Scientist: A phenylalanine starts a greasy stretch of helix at the site on our target, a polyhydroxyalkanoic acid system family protein from a Xanthomonadales bacterium. The binder is an antibody Fv, numbered sequentially along each chain.

Target: MSSILIIHQHNCSKNEACQRAEHMLDDIANDYNLKIEHDGDGQIYFSGSGIQGEVEINHEEIHISASLGFLMLAFKPIISDKIKNKLEEIF

Starting binder: VH: EVQLQQSGAEIVRSGASVKLSCAASGFGSSAVPIHWVKQRPEQGLEWIGWIVPQTGEAAYAPKFQGKATMTADTSSNTAYLQLSRLTSEDTAVYFCNGGNEGEPGRVGLYWGQGTTLTVSS VL: DVLMTQTPLSLPVSLGDQASISCRSSQSLVDSFGDTYLEWYLQKPGQSPKLLIYKVSNRESGVPDRFSGSGSGTDFTLKISRVEAEDLGVYYCFQSTHGPLTFGGGTKLEIK

Structure prediction before any mutation:
Amino acid sequence: MSSILIIHQHNCSKNEACQRAEHMLDDIANDYNLKIEHDGDGQIYFSGSGIQGEVEINHEEIHISASLGFLMLAFKPIISDKIKNKLEEIF
Amino acid sequence: EVQLQQSGAEIVRSGASVKLSCAASGFGSSAVPIHWVKQRPEQGLEWIGWIVPQTGEAAYAPKFQGKATMTADTSSNTAYLQLSRLTSEDTAVYFCNGGNEGEPGRVGLYWGQGTTLTVSS
Amino acid sequence: DVLMTQTPLSLPVSLGDQASISCRSSQSLVDSFGDTYLEWYLQKPGQSPKLLIYKVSNRESGVPDRFSGSGSGTDFTLKISRVEAEDLGVYYCFQSTHGPLTFGGGTKLEIK
Repeated sequence: MSSILIIHQHNCSKNEACQRAEHMLDDIANDYNLKIEHDGDGQIYFSGSGIQGEVEINHEEIHISASLGFLMLAFKPIISDKIKNKLEEIF
Repeated sequence: EVQLQQSGAEIVRSGASVKLSCAASGFGSSAVPIHWVKQRPEQGLEWIGWIVPQTGEAAYAPKFQGKATMTADTSSNTAYLQLSRLTSEDTAVYFCNGGNEGEPGRVGLYWGQGTTLTVSS
Repeated sequence: DVLMTQTPLSLPVSLGDQASISCRSSQSLVDSFGDTYLEWYLQKPGQSPKLLIYKVSNRESGVPDRFSGSGSGTDFTLKISRVEAEDLGVYYCFQSTHGPLTFGGGTKLEIK
């Protein structure tokens, strides 16, 4: 079952959006012990205990999708809210 | 210091309802999911469900759907368990528990002291 | 529902003995992300359960190193290298990989 899908508008260049998103994800990864893989052109993959997903940045939007294990579903509202708040902070 | 303080023992008639409480304090985040667990005398532990107090979102074990209702009050950081249509099989100790926000694999890190419910006929 | 089967149901020991408790699940506890959410709890008489081991083999802070957890897939073991009086009580395994979350039936560790 799909668990988290967030679409957020941005008004920067794609390159600037990628830089901001990468810094955001590095901060989150440190807080939650996530493994982050950057492909260098607007695709970022993340995984951790009970969670995996991706971030796609294009010229107008940032798309975040994540799959959650059953135990992590109890944390879904918390995780969603934290991501949304952080996106509003940086974009 | 993290604490889960549960409400006192209850004696309730068969057929009635009861509402038990679990007040959380000392957590770094108010969004820690709270689980409820049932233990009948001389029997093991049964998971009832979890509730996220911040949003009221809950999941129930199938055998407790229709029997149990979990709610929460974020202003008091308190989770509630309501049990309806009580029978002698509902006589048990009820625990609440919760863990750390950042480590989901530690479900029952903190436990309340338990509330004893006795259903009289 | 995932059935968790513990053996033995009762385990009489002498102080200083090694104790071994088995827990078997009716299906794999490895989720689609490769994580295994298997925990061990001790409940002493009149007390709430206490977390000993999480994610199969990780000891919770403050738990003596004589406790160790191991296993994978469907077969899990809790070992106590030298039983002390404070270790007596009922041990439960618990899985949180699959909903509904389920406990094993318990193993009572008691003095011979």

What kind of evidence do we have?

Colleague: Every structure and outcome is computed, and no binding has been measured. In the starting model, the heavy chain mostly covers the target's helical stretch from Phe70 to Ile78, while the light chain reaches its Phe70, Leu71 and the loop around Ser49. Each variant is built on the running best and compared with it.

Scientist: Take light Y37F/S96A. Both old residues touch target Leu71, and light Tyr37 also hydrogen-bonds to the target's Ser49 and Gly50 backbone.

Colleague: Predicted affinity is higher, making this the running best. Both replacements keep Leu71, though the hydrogen bonds go. Shedding hydroxyls beside a leucine may help, but neither swap can be credited alone.

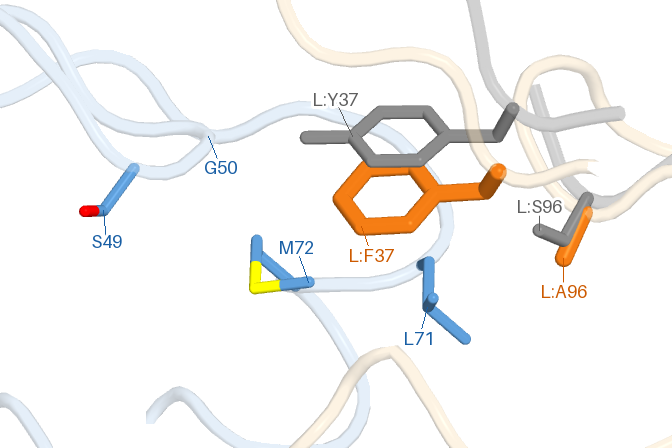
Light Y37F/S96A near target Ser49, Gly50 and Leu71, with old side chains gray, new ones orange and target residues blue. Each close-up shows one of several predicted models, with close polar atoms joined by dashes; a bond that most other predictions lack is treated as absent in the text.

Scientist: What about light L101Y, where the leucine rests against target Phe70?

Colleague: It is predicted to bind worse. Tyrosine still reaches Phe70, but heavy Val107 and light Ala96 lose target Leu71. The larger ring probably disturbs the neighboring packing.

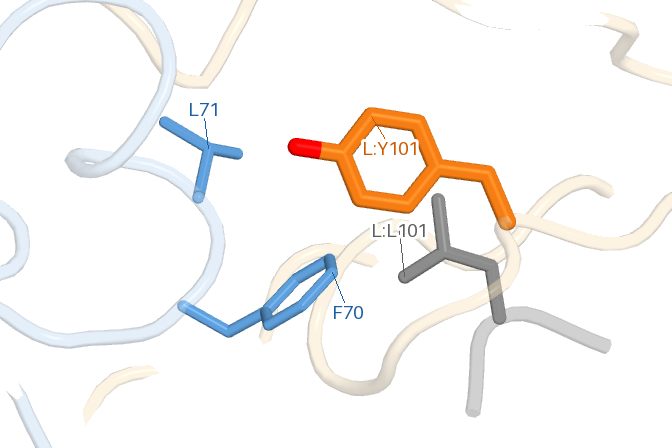
Light L101Y beside target Phe70 and Leu71.

Scientist: In light A96V/G99Y, the alanine contacts target Leu71 and the glycine only grazes Phe70.

Colleague: Predicted affinity is far lower, and the model finds no reliable pose. Both swaps add bulk to CDR-L3, so crowding is plausible, though there are no contacts to confirm it.

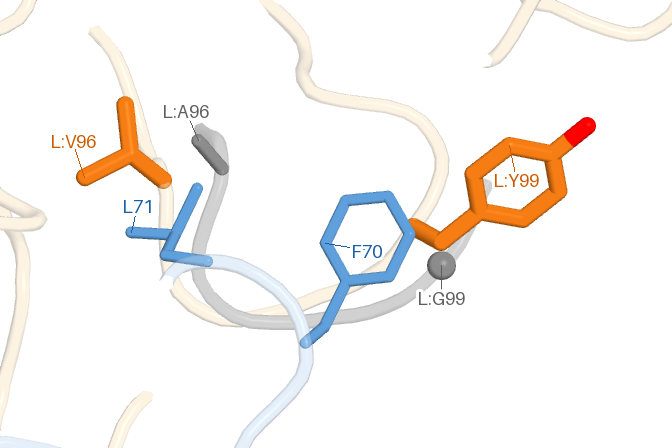
Light A96V/G99Y with target Phe70 and Leu71.

Scientist: Heavy S29P changes a CDR-H1 serine with no consistent target contact.

Colleague: Predicted binding is about the same, so the serine stays. Proline makes no lasting contact either. Heavy Ala31 and Glu101 lose target Ile78, apparently at little cost.

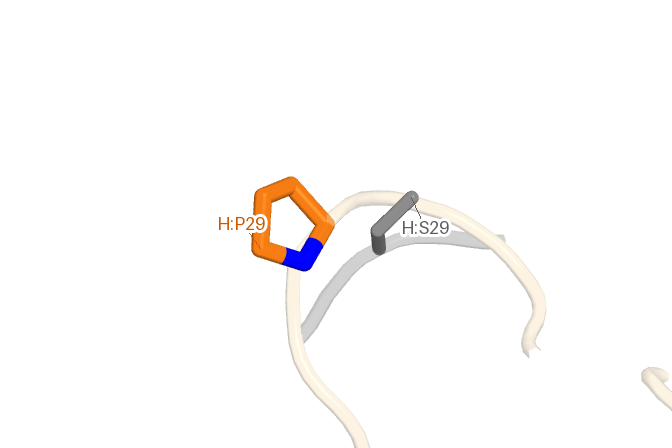
Heavy S29P, old binder overlaid on the new pose, with no target residue close enough to draw.

Scientist: And light G99W alone, at that glycine skimming target Phe70?

Colleague: It is predicted to impair binding severely, leaving no trustworthy pose. This position may lack room for a ring, or the loop may need glycine's backbone freedom.

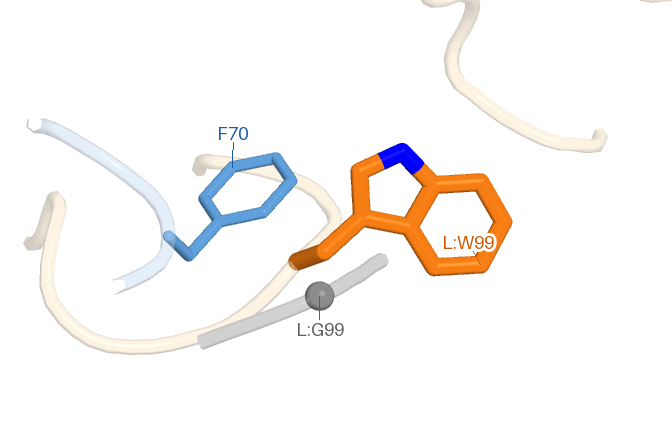
Light G99W near target Phe70.

Scientist: Heavy S29I/W50M pairs that free serine with a tryptophan lying against the target's Phe70, Leu73 and Ala74.

Colleague: The pair is predicted to bind much worse, with no dependable pose. I suspect flexible methionine cannot replace the broad indole surface, since heavy position 29 tolerates proline, but the swaps aren't separated.

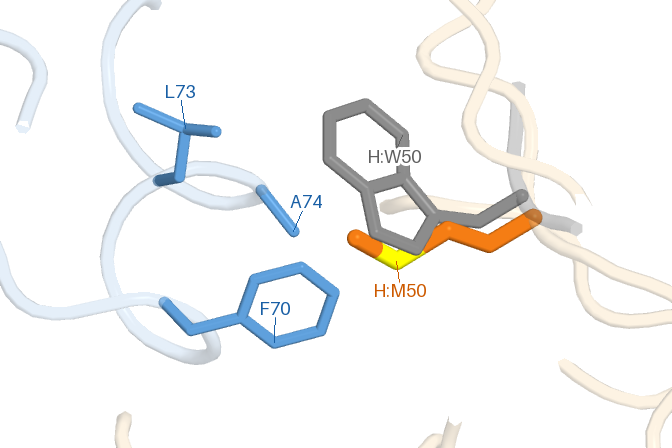
Heavy W50M with target Phe70, Leu73 and Ala74.

Scientist: How about heavy T55L with light L101I? The threonine meets target Pro77, and the leucine meets Phe70.

Colleague: Predicted affinity hardly moves, and neither is kept. Heavy Leu55 adds target Ile78 and light Ile101 holds Phe70, while heavy Glu101 loses Ile78 and its salt bridge to target Lys82. Gains and losses may cancel.

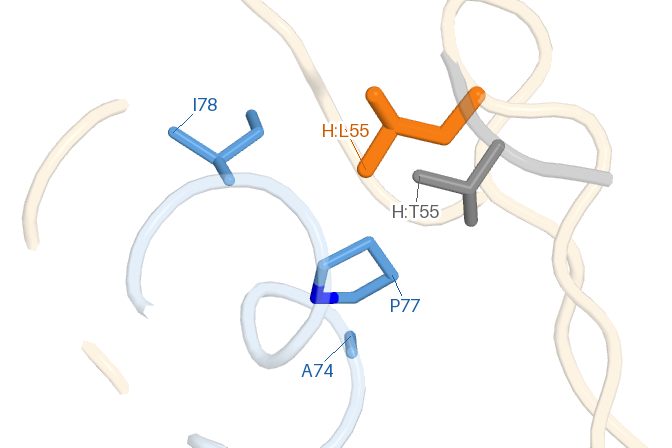
Heavy T55L near target Pro77 and Ile78, old binder overlaid on the new pose.

Scientist: Light F33L replaces a ring spread over the target's Gly50 to Gln52 and Ser67 to Gly69.

Colleague: This is predicted to improve binding and becomes the running best. Leucine keeps all of those except Gly69, and its backbone hydrogen-bonds to target Gln52. The smaller side chain likely lets CDR-L1 settle against the strand.

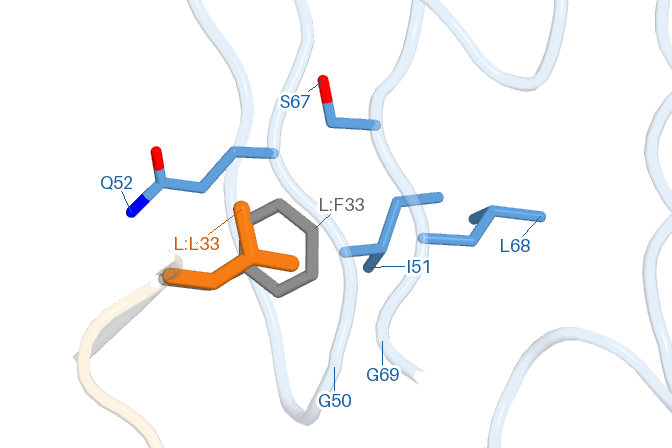
Light F33L with target Gly50 to Gln52 and Ser67 to Gly69, old binder overlaid on the new pose.

Scientist: Consider heavy E101M/P104F. The glutamate touches the target's Tyr32 and Phe75 and pairs with Lys82, while the proline touches Met72.

Colleague: Predicted affinity is much lower. Methionine keeps Tyr32 and Phe75 without the salt bridge, and phenylalanine contacts Tyr32 and Ser49 instead of Met72. Hydrogen bonds from heavy Glu103 to Ser49 and light Leu33 to Gln52 also vanish. The ring may fit poorly, though either swap could be responsible.

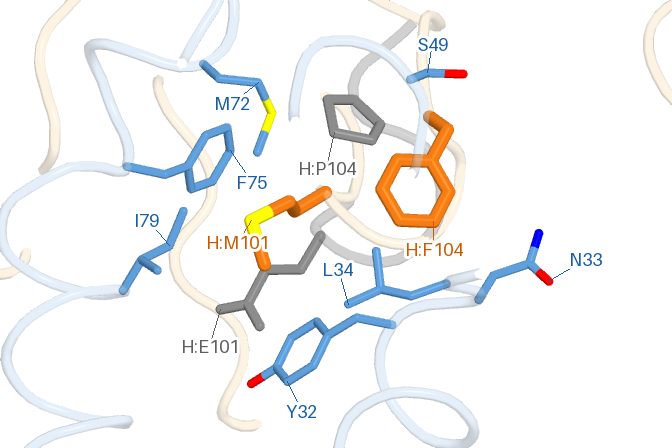
Heavy E101M/P104F among target Tyr32, Ser49, Met72 and Phe75.

Scientist: Light L33N/F37Y changes the leucine bonded to target Gln52 and the phenylalanine now touching its Ser49, Gly50 and Leu71.

Colleague: The variant is predicted to bind worse. Tyrosine hydrogen-bonds to the backbone of Ser49 and Gly50. Asparagine bonds to the target's Ile51 backbone and shifts toward Ser47 and Gly48, abandoning Gln52, Ser67 and Leu68. The new bonds probably don't repay the lost packing and the cost of stripping water from polar groups.

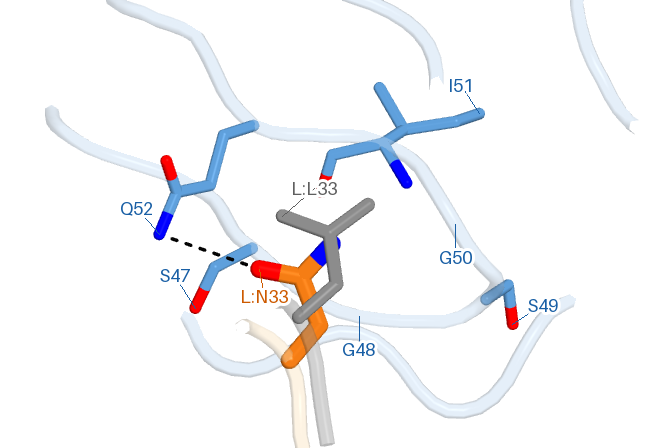
Light L33N with target Ser47 to Gln52, old binder overlaid on the new pose.

Scientist: Heavy P33L alters a CDR-H1 proline sitting on the target's Ala74 and Phe75.

Colleague: Predicted affinity is higher, so it joins the running best. Leucine keeps both partners, heavy Ala31 gains Phe75, and heavy Thr55 moves from target Pro77 to Ile78. The longer side chain may fill this nonpolar patch more snugly.

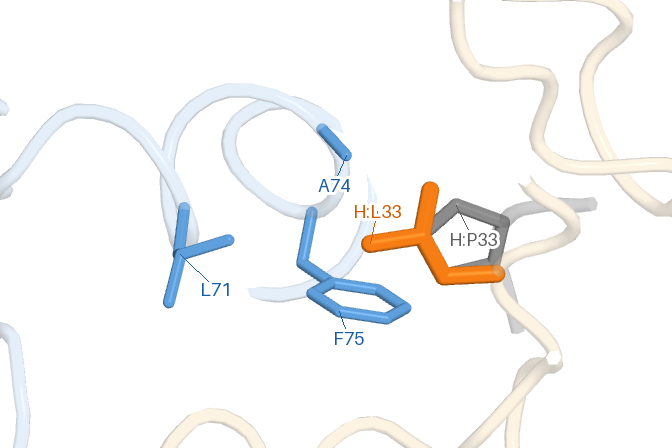
Heavy P33L beside target Leu71, Ala74 and Phe75.

Scientist: In light D31E/A96V, the aspartate just brushes target Gly69, and the alanine contacts Leu71.

Colleague: Together they are predicted to impair binding greatly. Glutamate grazes target Gly50 and valine keeps Leu71, but light Phe37 loses Leu71 and light Leu33 loses its Gln52 bond. Both variants containing A96V fare badly, suggesting tight space, though neither isolates it.

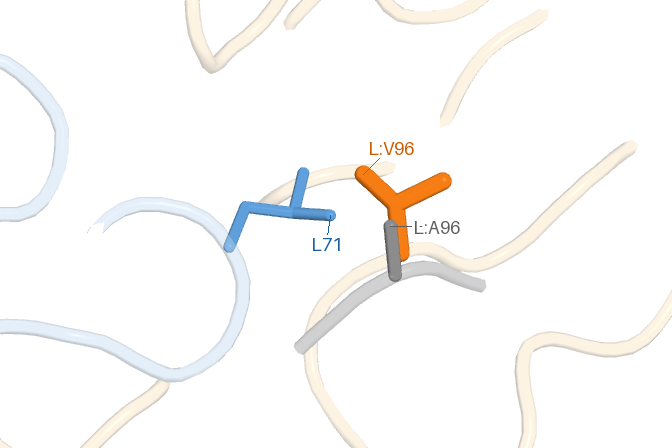
Light A96V against target Leu71.

Scientist: What of light D35L/L101Y? The aspartate hydrogen-bonds to the target's Gly50 backbone, and the leucine touches Phe70.

Colleague: Predicted affinity is far lower, with no convincing pose. L101Y is already unfavorable alone, and leucine at light 35 cannot make the side-chain hydrogen bond, which may compound the problem.

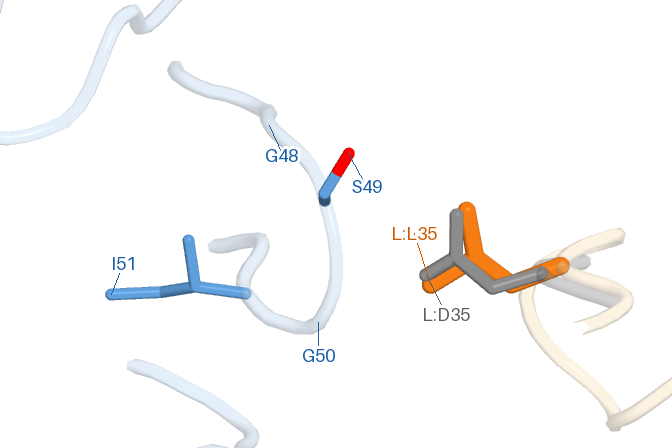
Light D35L near target Gly48 to Ile51, the variant overlaid on the earlier pose.

Scientist: Then light D35T by itself, at the same aspartate bonded to target Gly50?

Colleague: It is predicted to bind worse. Threonine only skims the target's Gly48 to Gly50, and both the Gly50 bond and light Leu33's bond to Gln52 disappear. Aspartate seems to position this loop in a way a hydroxyl cannot.

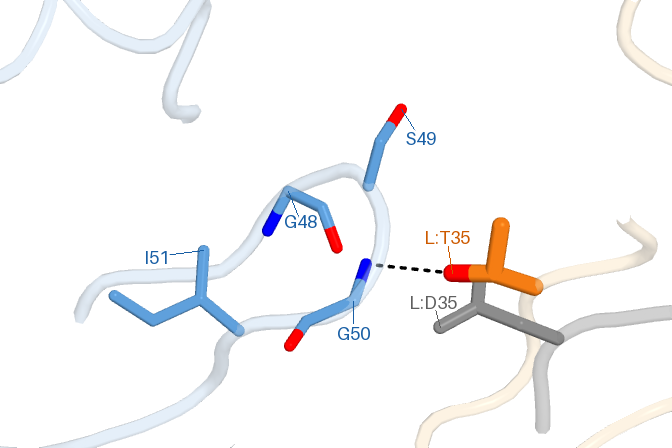
Light D35T with target Gly48 to Ile51.

Scientist: Now heavy E101P/P104I. Here the glutamate hydrogen-bonds to target Tyr32 and touches Phe75, while the proline contacts Ser49 and Met72.

Colleague: This pair is predicted to bind better and becomes the running best. The new proline keeps Tyr32 and Phe75 without the hydrogen bond, and isoleucine adds target Leu71 and Phe75 to Ser49 and Met72. Branched isoleucine may fit where phenylalanine doesn't, and proline may steady CDR-H3, but their shares are unknown.

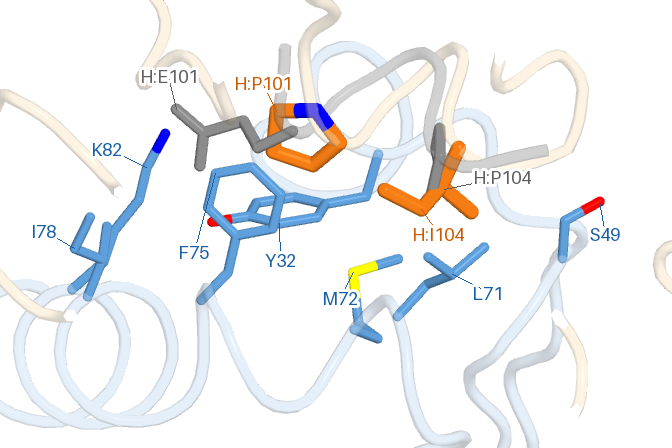
Heavy E101P/P104I among target Tyr32, Ser49, Leu71, Met72 and Phe75.

Scientist: Heavy G105A adds a methyl where glycine scarcely reaches target Ser49.

Colleague: Predicted affinity is essentially unchanged, so glycine stays. Alanine is just as marginal to Ser49, and its methyl seems to find little to cover.

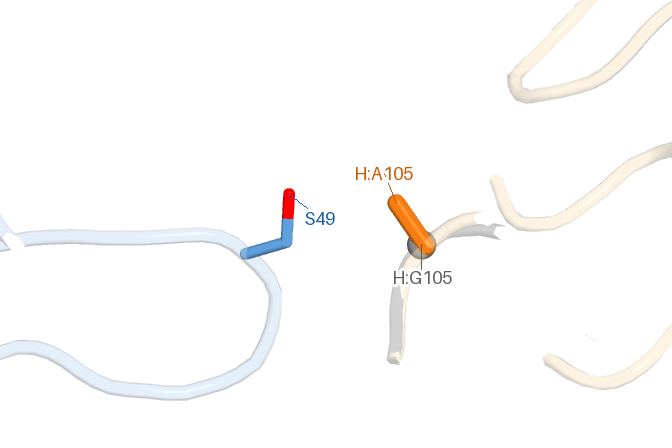
Heavy G105A near target Ser49.

Scientist: Light L33F restores the ring where leucine contacts the target's Gly50 to Gln52, Ser67 and Leu68.

Colleague: That is predicted to impair binding sharply. Phenylalanine picks up target Met1 but loses Ile51 and the Gln52 hydrogen bond, and light Asp35 loses its Gly50 bond. As with the forward swap, leucine appears to seat the loop better.

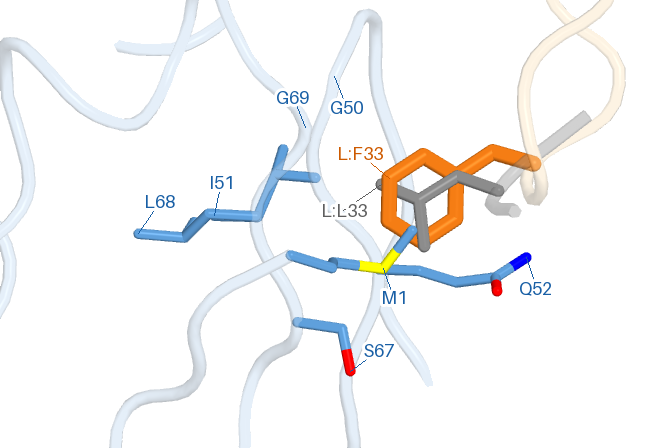
Light L33F with target Met1, Gly50 to Gln52 and Ser67 to Gly69.

Scientist: Which design comes out best overall?

Colleague: The one carrying heavy P33L/E101P/P104I and light F33L/Y37F/S96A. It is predicted to bind far better than the start, with a confidently modelled interface.

Its sequence: VH: EVQLQQSGAEIVRSGASVKLSCAASGFGSSAVLIHWVKQRPEQGLEWIGWIVPQTGEAAYAPKFQGKATMTADTSSNTAYLQLSRLTSEDTAVYFCNGGNPGEIGRVGLYWGQGTTLTVSS VL: DVLMTQTPLSLPVSLGDQASISCRSSQSLVDSLGDTFLEWYLQKPGQSPKLLIYKVSNRESGVPDRFSGSGSGTDFTLKISRVEAEDLGVYYCFQATHGPLTFGGGTKLEIK

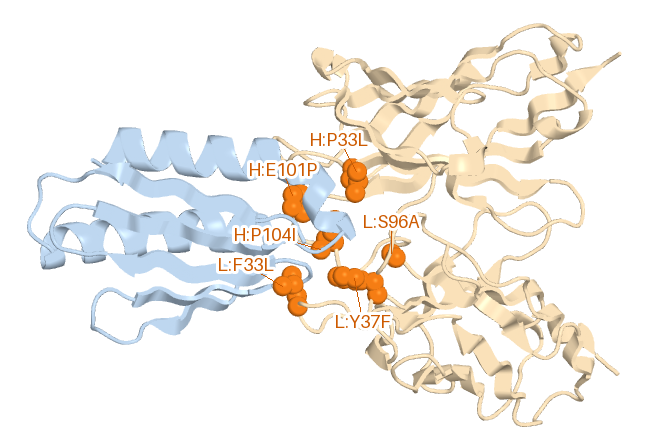
The final complex, target pale blue and binder pale orange, with side chains that differ from the start as orange spheres.

Scientist: So what does this target want from a binder?

Colleague: The predictions favor closely fitted nonpolar side chains over its helix. Heavy Trp50 and light Leu101 cover target Phe70. Heavy Ile104, light Phe37 and a small light Ala96 gather around Leu71. Heavy Leu33 covers Ala74 and Phe75, and heavy Pro101 meets Tyr32 and Phe75, with no salt bridge to Lys82 needed. Several of these arrive in pairs, so their individual value is uncertain.

At the target's loop and strand, the predictions favor light Leu33 with its backbone bond to Gln52, and light Asp35 bonded to Gly50. They argue against rings at light 33, 99 and 101 and against replacing light Asp35. More tentatively, avoid valine at light 96, phenylalanine at heavy 104, losing heavy Trp50, and trading good packing for extra hydrogen bonds.